The starting design is a 63-residue minibinder that lays one strand along an exposed strand of its target, with its two helices packed against the neighbouring surface. The target is PhnG, a protein of the phosphonate C-P lyase system from Bacillaceae.

Target sequence: MEQTLRSEVLAEAPLEELVQWVGQIEEVAEVTVMKKPELGLVMMRVKESVEEQMFNLGELLITECTVSVDGDLGFSAILGQHEQKGKALAIIDAVLHSPSIKWVDIKIEIEKWLEVKRHQQEFEKKKQFVMMNRTKVNFDVMDE

Starting design: SRRREWLRAISRAIERYVIELVDDPDAEIEIEEEDDEIEIKAPKSQLGALSAAVRALQAAAAQ

The two are predicted to dock like this:
């Protein structure tokens, strides 16, 4: 799984499942918070195609966190205010990028779980699209 | 950096959302991210749709 896609799937995963992974990691490792979960802003801008004029569209709230897991740094940045999730993701990020052999088995398990989550997330997005189209048709027929 | 990879993931999610809301399916939309900024390259005709998309994302992020 490509690194950017991995981060996307992790960010959309349920907090409860992320906490289960964190629990396993914390049983055998020391976690140190290097930068606590903090809110940041990301500016959204448009560069117009013809004259390259810049337009500010506004700011999006993100949550960022940095941790150390047995000395290996982990990072997270996610859309919205999600302090618990931000910390959990940073811990998992540290393990996924750690060179330590102690994590080989758990990294394999997390990668398998990520493939399952990716398929589930893609399926749910298709289902929501179909349900939205059915709702729209019903509204048109009922003439609201 | 890994921070940049996380910002790239946010940028990709926004791109998918924006593409669904753009009025012109042939409009060329590019997204780039840096430290604290996400820049969208788009036709001027799409500014209204993009503004509405950002306002929707702001509301969702505030929940």
């Amino acid at each position: 799984m490509e690194q950017t896609l991995r981060s996307e799937v992790l960010a959309e995963a349920p907090l409860e499942e992320l906490v289960q992974w964190v629990g396993q990691i914390e049983e055998v490792a020391e976690v140190t918070v290097m930068k606590k979960p903090e809110l940041g802003l990301v500016m959204m801008r448009v560069k117009e195609s013809v004259e390259e004029q810049m337009f500010n569209l506004g700011e999006l709230l993100i949550t960022e966190c940095t941790v150390s897991v047995d000395g290996d740094l982990g990072f997270s940045a996610i859309l919205g205010q999600h302090e618990q999730k931000g910390k959990a993701l940073a811990i998992i990020d540290a393990v996924l990028h750690s060179p330590s052999i102690k994590w080989v088995d758990i990294k394999i398990e997390i990668e398998k779980w990520l493939e399952v989550k990716r398929h589930q997330q893609e399926f749910e997005k298709k289902k929501q699209f179909v349900m939205m189209n059915r709702t729209k048709v019903n509204f048109d027929v009922m003439d609201e | 950096s890994r921070r940049r990879e996380w910002l790239r993931a946010i940028s990709r999610a926004i791109e998918r959302y924006v593409i669904e809301l753009v009025d012109d399916p042939d409009a060329e939309i590019e997204i780039e991210e840096e430290d604290d900024e996400i820049e969208i390259k788009a036709p001027k005709s799409q500014l209204g749709a993009l503004s509405a998309a950002v306002r929707a994302l702001q509301a969702a992020a505030a929940q």

Residues belong to the binder unless marked as the target's. In the second strand, I38, I40 and A42 make backbone hydrogen bonds to target M43, R45, K47 and S49. The first helix sets W6 against target F75 through I78, while the second brings L47, V54 and L57 onto hydrophobic side chains. All structures and binding changes here are computed, not measured in the lab.

What happens to binding if we go with E39V+A61I?

Prediction: It improves. On the pairing strand, V39 gives up the glutamate's contact with target K47 but keeps target M54. In the second helix, I61 rests against target L61 and L79, where alanine hardly reached the surface. Valine's preference for strands and the added hydrophobic contact could both help. This variant becomes the running best.

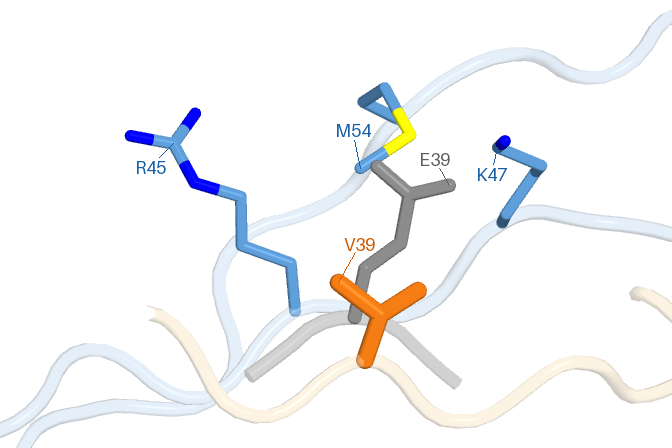
E39V near target R45, K47 and M54, with the old side chain gray, the new one orange and target residues blue. Dashes in these pictures mark polar contacts in a single prediction; the description keeps to bonds found in a majority of the models.

Relative to the running best, would I38A+A42V be expected to raise or lower binding?

Prediction: Lower it, by a lot. Both strand positions stay paired, but A38 loses the isoleucine's packing against target V42 and M44, and position 42 loses a hydrogen bond to target S49. Backbone pairing alone appears insufficient.

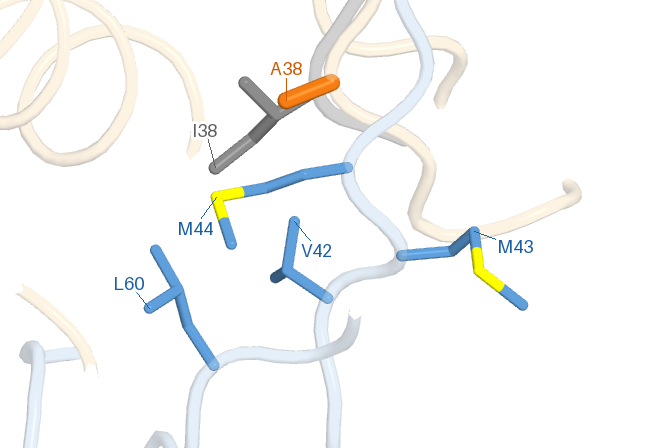
I38A beside target V42, M43, M44 and L60.

Is binding enhanced by the W6H+L57Y variant?

Prediction: No, greatly diminished. Histidine keeps the hydrogen bond to the backbone of target F75, but its smaller ring no longer reaches target S7, I78 or L89. In the second helix, Y57 trades target L60 for target L79. Either disruption could be costly.

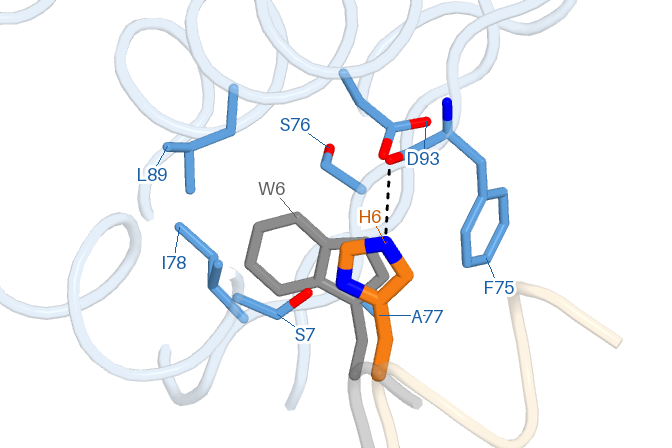
W6H among target S7, F75, S76, A77, I78, L89 and D93.

If we introduce E37K+I38V, should we expect the binder to improve?

Prediction: No, expect a decline. Strand residue E37 forms a salt bridge with target R45, and lysine turns that into a meeting of positive charges. V38 still touches target V42 and M44, so repulsion is a plausible explanation, though the substitutions are not separated.

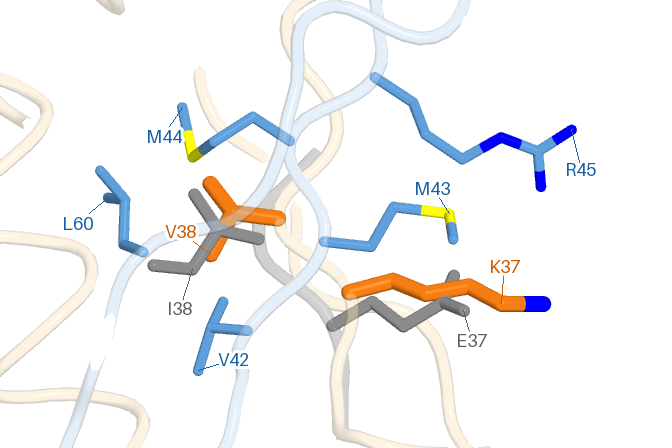
E37K and I38V beside target V42, M43, M44 and R45.

What happens to binding with W6H+K44V?

Prediction: It gets weaker. H6 again covers less of the target than tryptophan, and V44, in the second helix, loses the lysine's contact with target F55. Two declines with different partners suggest that the large ring at position 6 matters.

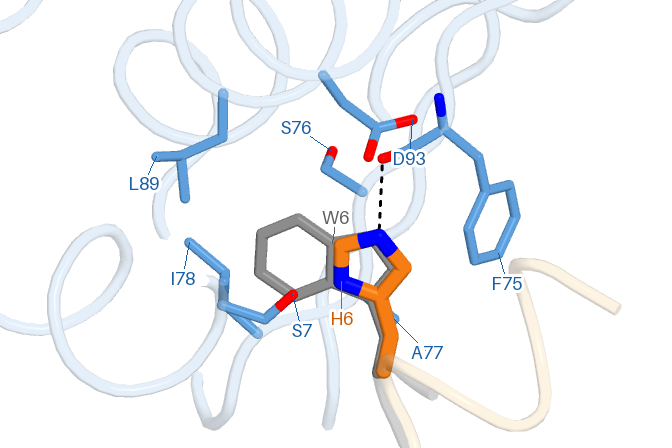
W6H with target S7, F75 through I78, L89 and D93.

Would A9Q+I10V be expected to raise or lower binding?

Prediction: Lower it sharply. In the first helix, Q9 keeps target S7 and E8, adding contact with target A11 and a hydrogen bond to the backbone of target A77. V10 retains target I78 and L79. These contacts do not explain the drop, though crowding or valine's poor fit to helices might.

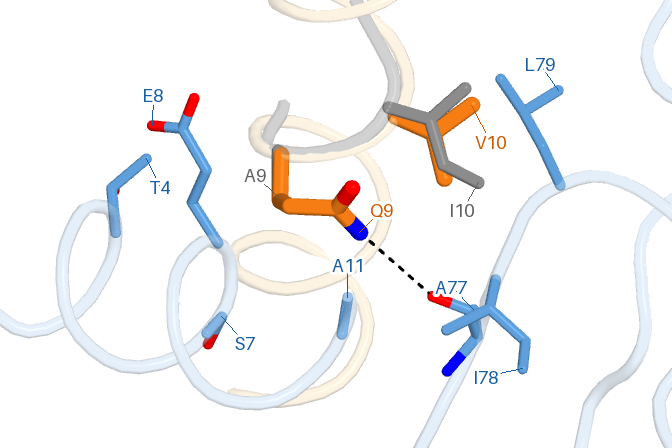
A9Q and I10V near target S7, E8, A11, A77, I78 and L79.

Does R16D+I40E enhance binding?

Prediction: No, it is much diminished. R16 in the first helix only grazes target K125, and aspartate makes no lasting contact. E40 loses both the packing against target M44 and the backbone bonds to target R45 and K47, and the binder shifts position. A charge probably suits this hydrophobic site poorly.

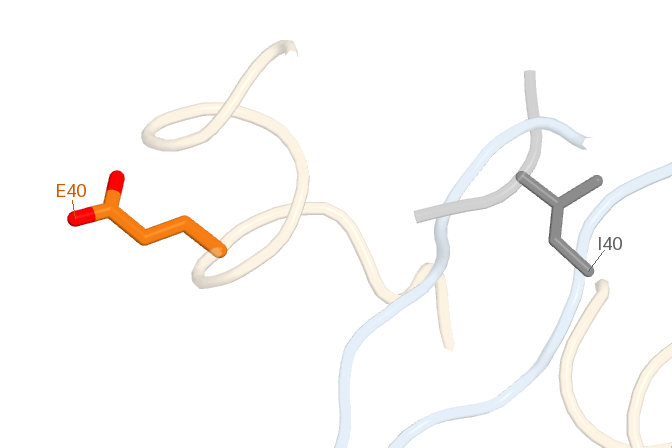
I40E, with the old binder laid onto the new pose and no target residue close enough to draw.

Should we expect an improvement from V39A+I40G?

Prediction: No, expect a steep decline. A39 hardly reaches target M54, G40 loses the isoleucine's packing and backbone bonds, and the binder again moves. Branched side chains favor strands, so replacing them with alanine and flexible glycine may loosen the pairing edge.

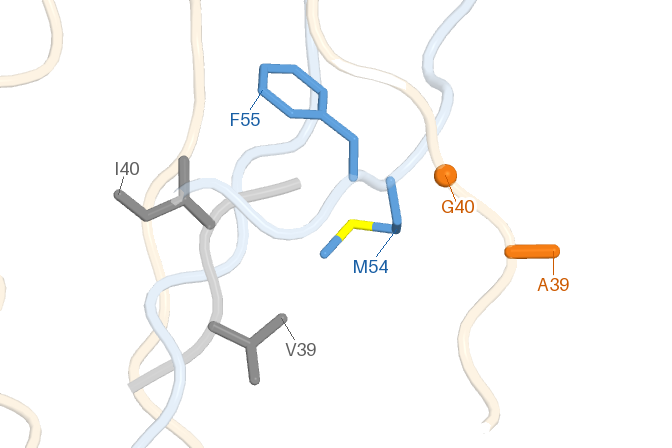
V39A and I40G near target M54 and F55, with the old binder laid onto the new pose.

What happens to binding if we go with D23G+I40V?

Prediction: It improves. V40 preserves the backbone pairing while its side chain moves from target M44 to target V46 and L57, perhaps a better fit. Loop position 23 has no stable target contact before or after, although glycine could act through the fold. Both substitutions join the running best.

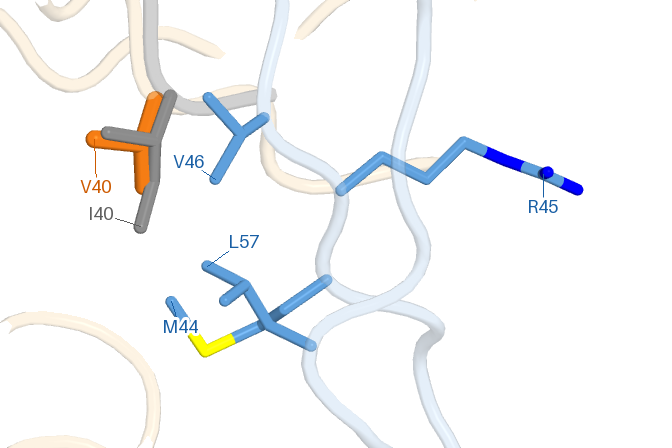
I40V among target M44, R45, V46 and L57.

Relative to this running best, would R16P+L57M raise or lower binding?

Prediction: Neither; it stays about the same. P16 gives up the arginine's contact with target K125, while M57 keeps target L60 and adds target M44 and F139. Proline usually strains a helix, so a loss may offset a gain. Neither substitution is kept.

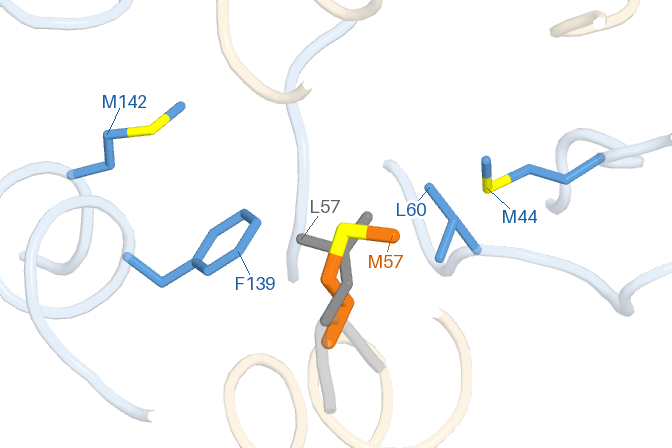
L57M near target M44, L60, F139 and M142.

Is binding enhanced by Y17M+V40I?

Prediction: No, diminished. In the first helix, M17 reaches target M142 where tyrosine had no steady partner. I40 regains target M44 but leaves target L57. This fits a preference for valine at position 40, although M17 may share responsibility.

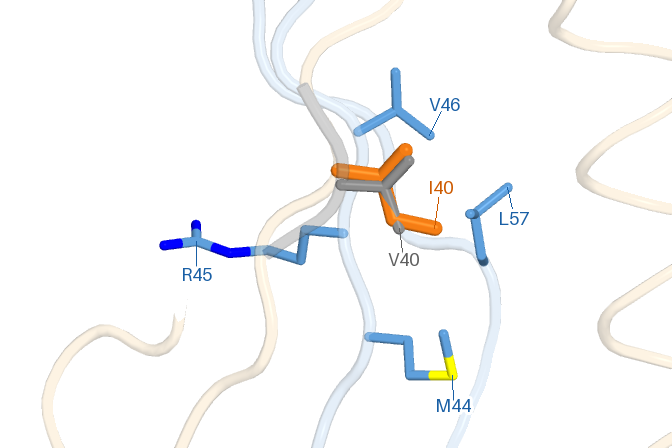
V40I among target M44, R45, V46 and L57.

If we introduce I10M+E20Q, should the binder improve?

Prediction: No, expect no meaningful change. M10 adds target I62 and A77 to the isoleucine's contacts, while Q20, further along the same helix, keeps target M132 but loses target F129. Methionine seems tolerated, and the running best stands.

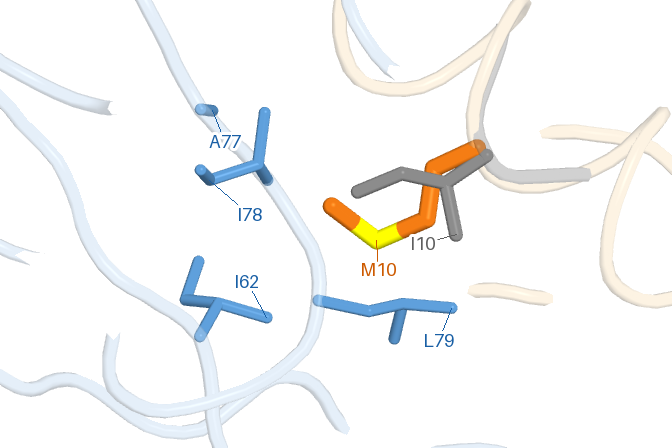
I10M beside target I62, A77, I78 and L79.

What happens to binding with E34R+L50M?

Prediction: It gets much weaker. Arginine removes the first strand's salt bridge to target K47. In the second helix, M50 only brushes target L57, which leucine packed against, and V40 loses its packing too. Both charge and fit may contribute.

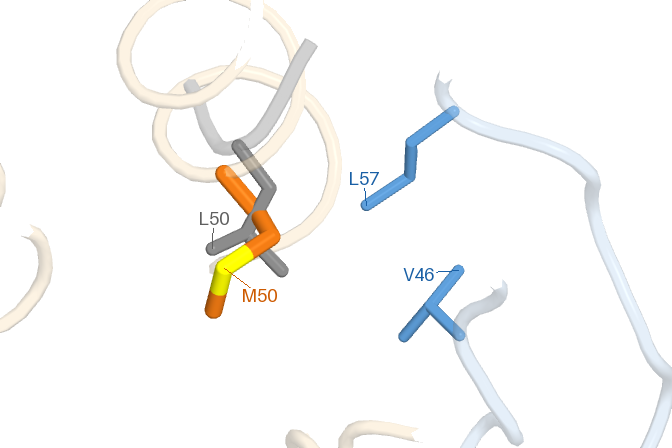
L50M near target V46 and L57.

Would R12A+I38Y be expected to raise or lower binding?

Prediction: Lower it. Alanine strips the first helix of R12's salt bridges to target E2 and E8 and its packing against target T4 and L5. Y38 keeps the isoleucine's partners. The missing arginine offers the visible explanation, but tyrosine's bulk could also count.

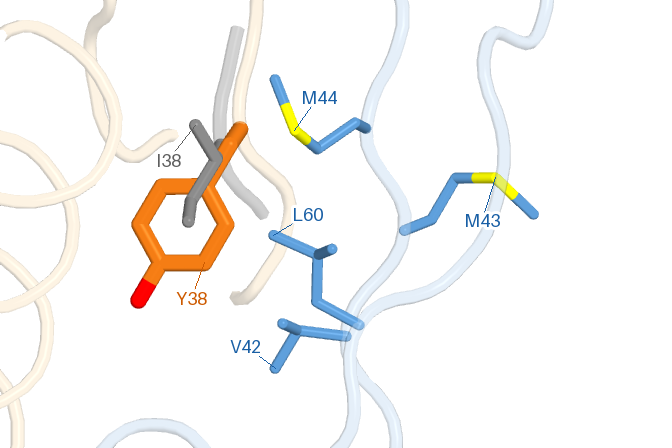
I38Y beside target V42, M43, M44 and L60.

Does the R3S+I14Y variant enhance binding?

Prediction: No, it is essentially unaltered. In the first helix, S3 loses the salt bridge to target E64 but still touches target F75, and Y14 meets target M44 as isoleucine did. That bridge may be dispensable. The variant is set aside.

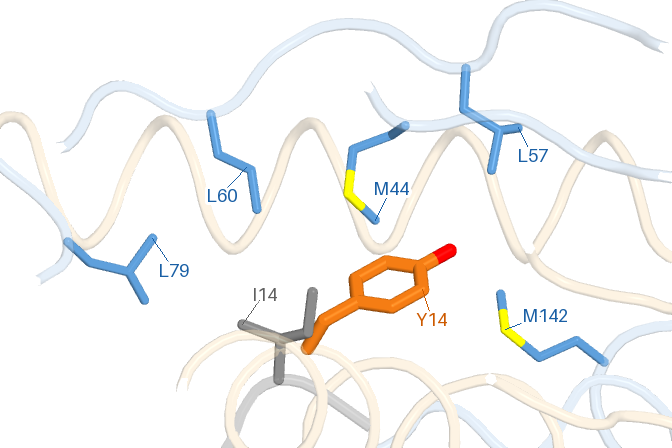
I14Y near target M44, L57, L60, L79 and M142.

Should we expect E34N+L57Q to improve the binder?

Prediction: No, expect a large decline. Neutral N34 loses the salt bridge to target K47, and polar Q57 leaves target L60 for target L79, as tyrosine did. Both losses echo earlier declines, suggesting that these contacts matter without isolating either.

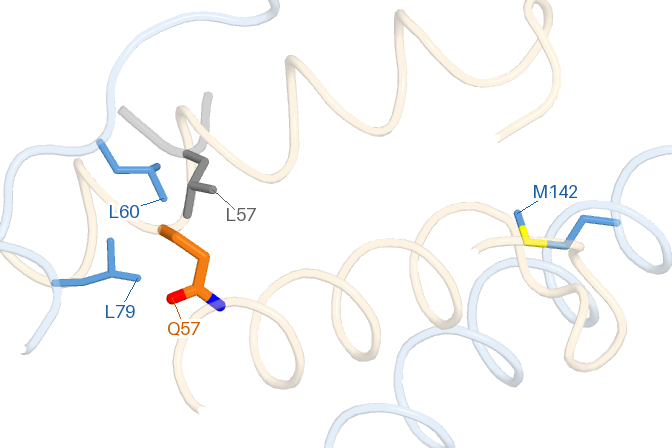
L57Q near target L60, L79 and M142.

What happens to binding if we go with A13D+L47I?

Prediction: Nothing really; it is roughly unchanged. In the first helix, D13 puts a negative charge near target E8 and E12, which alanine scarcely touched; solvent may soften the repulsion. I47 preserves the leucine's packing against target V46 and F55. The running best stays.

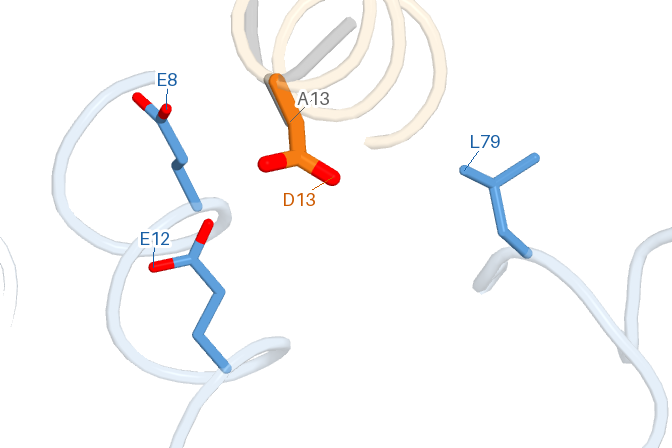
A13D near target E8, E12 and L79.

Relative to the running best, would L47R+I61A raise or lower binding?

Prediction: Lower it substantially. Charged R47 loses target V46, small A61 loses target L61, and between them binder L57 comes away from target L60. The second helix seems to need hydrophobic contact along its length.

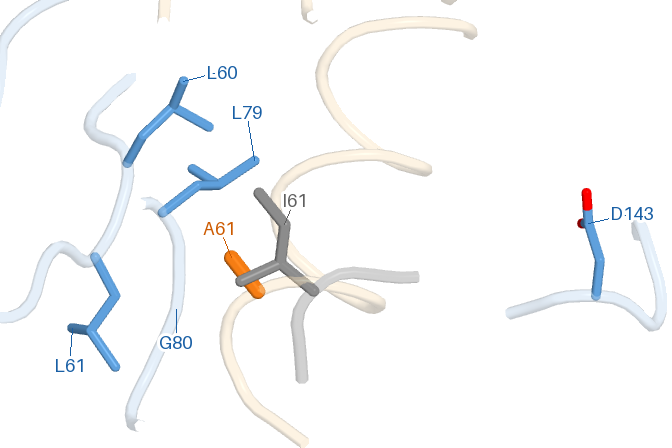
I61A near target L60, L61, L79 and G80.

Is binding enhanced by I10M+V54Y?

Prediction: Yes, enhanced. Where valine touched target M44 and L57, Y54 lies along target L57 through L60 and hydrogen-bonds to the backbone of target E59. M10 adds target I62. Since I10M changed little alongside E20Q, tyrosine is the likelier contributor, though it is never tested alone. Both substitutions are kept.

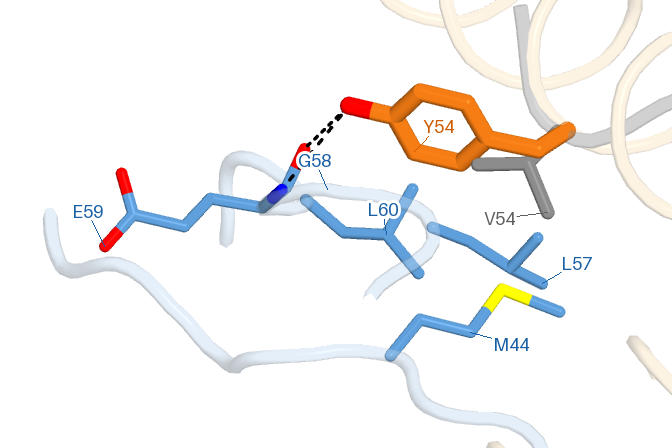
V54Y beside target M44, L57, G58, E59 and L60.

The best design overall carries I10M+D23G+E39V+I40V+V54Y+A61I. It is predicted to bind far better than the start, and its interface is modelled with confidence.

Final design: SRRREWLRAMSRAIERYVIELVGDPDAEIEIEEEDDEIVVKAPKSQLGALSAAYRALQAAIAQ

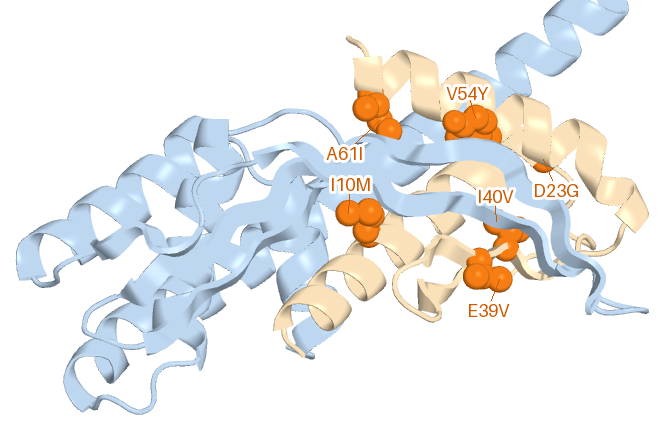
The final complex, with the target pale blue, the binder pale orange and side chains that differ from the start as orange spheres.

What, then, does this target want from a binder? Substitutions come in pairs here, so each position's preference is an inference. The predictions favor a strand paired with target M43 through S49 and supported by branched hydrophobic side chains: isoleucine at 38 and valine at 39 and 40. They also favor glutamates at 34 and 37, facing target K47 and R45.

On the first helix, they favor tryptophan at 6, alanine at 9, isoleucine or methionine at 10 and arginine at 12. On the second, they favor leucine or isoleucine at 47, leucine at 50, tyrosine at 54, leucine or methionine at 57 and isoleucine at 61. Positions 3, 13, 14, 16 and 20 appear more forgiving.

The predictions argue against shrinking W6 or I38, placing glutamate or glycine at 40, removing the negative charges at 34 and 37, and putting charged or polar side chains at 47 or 57.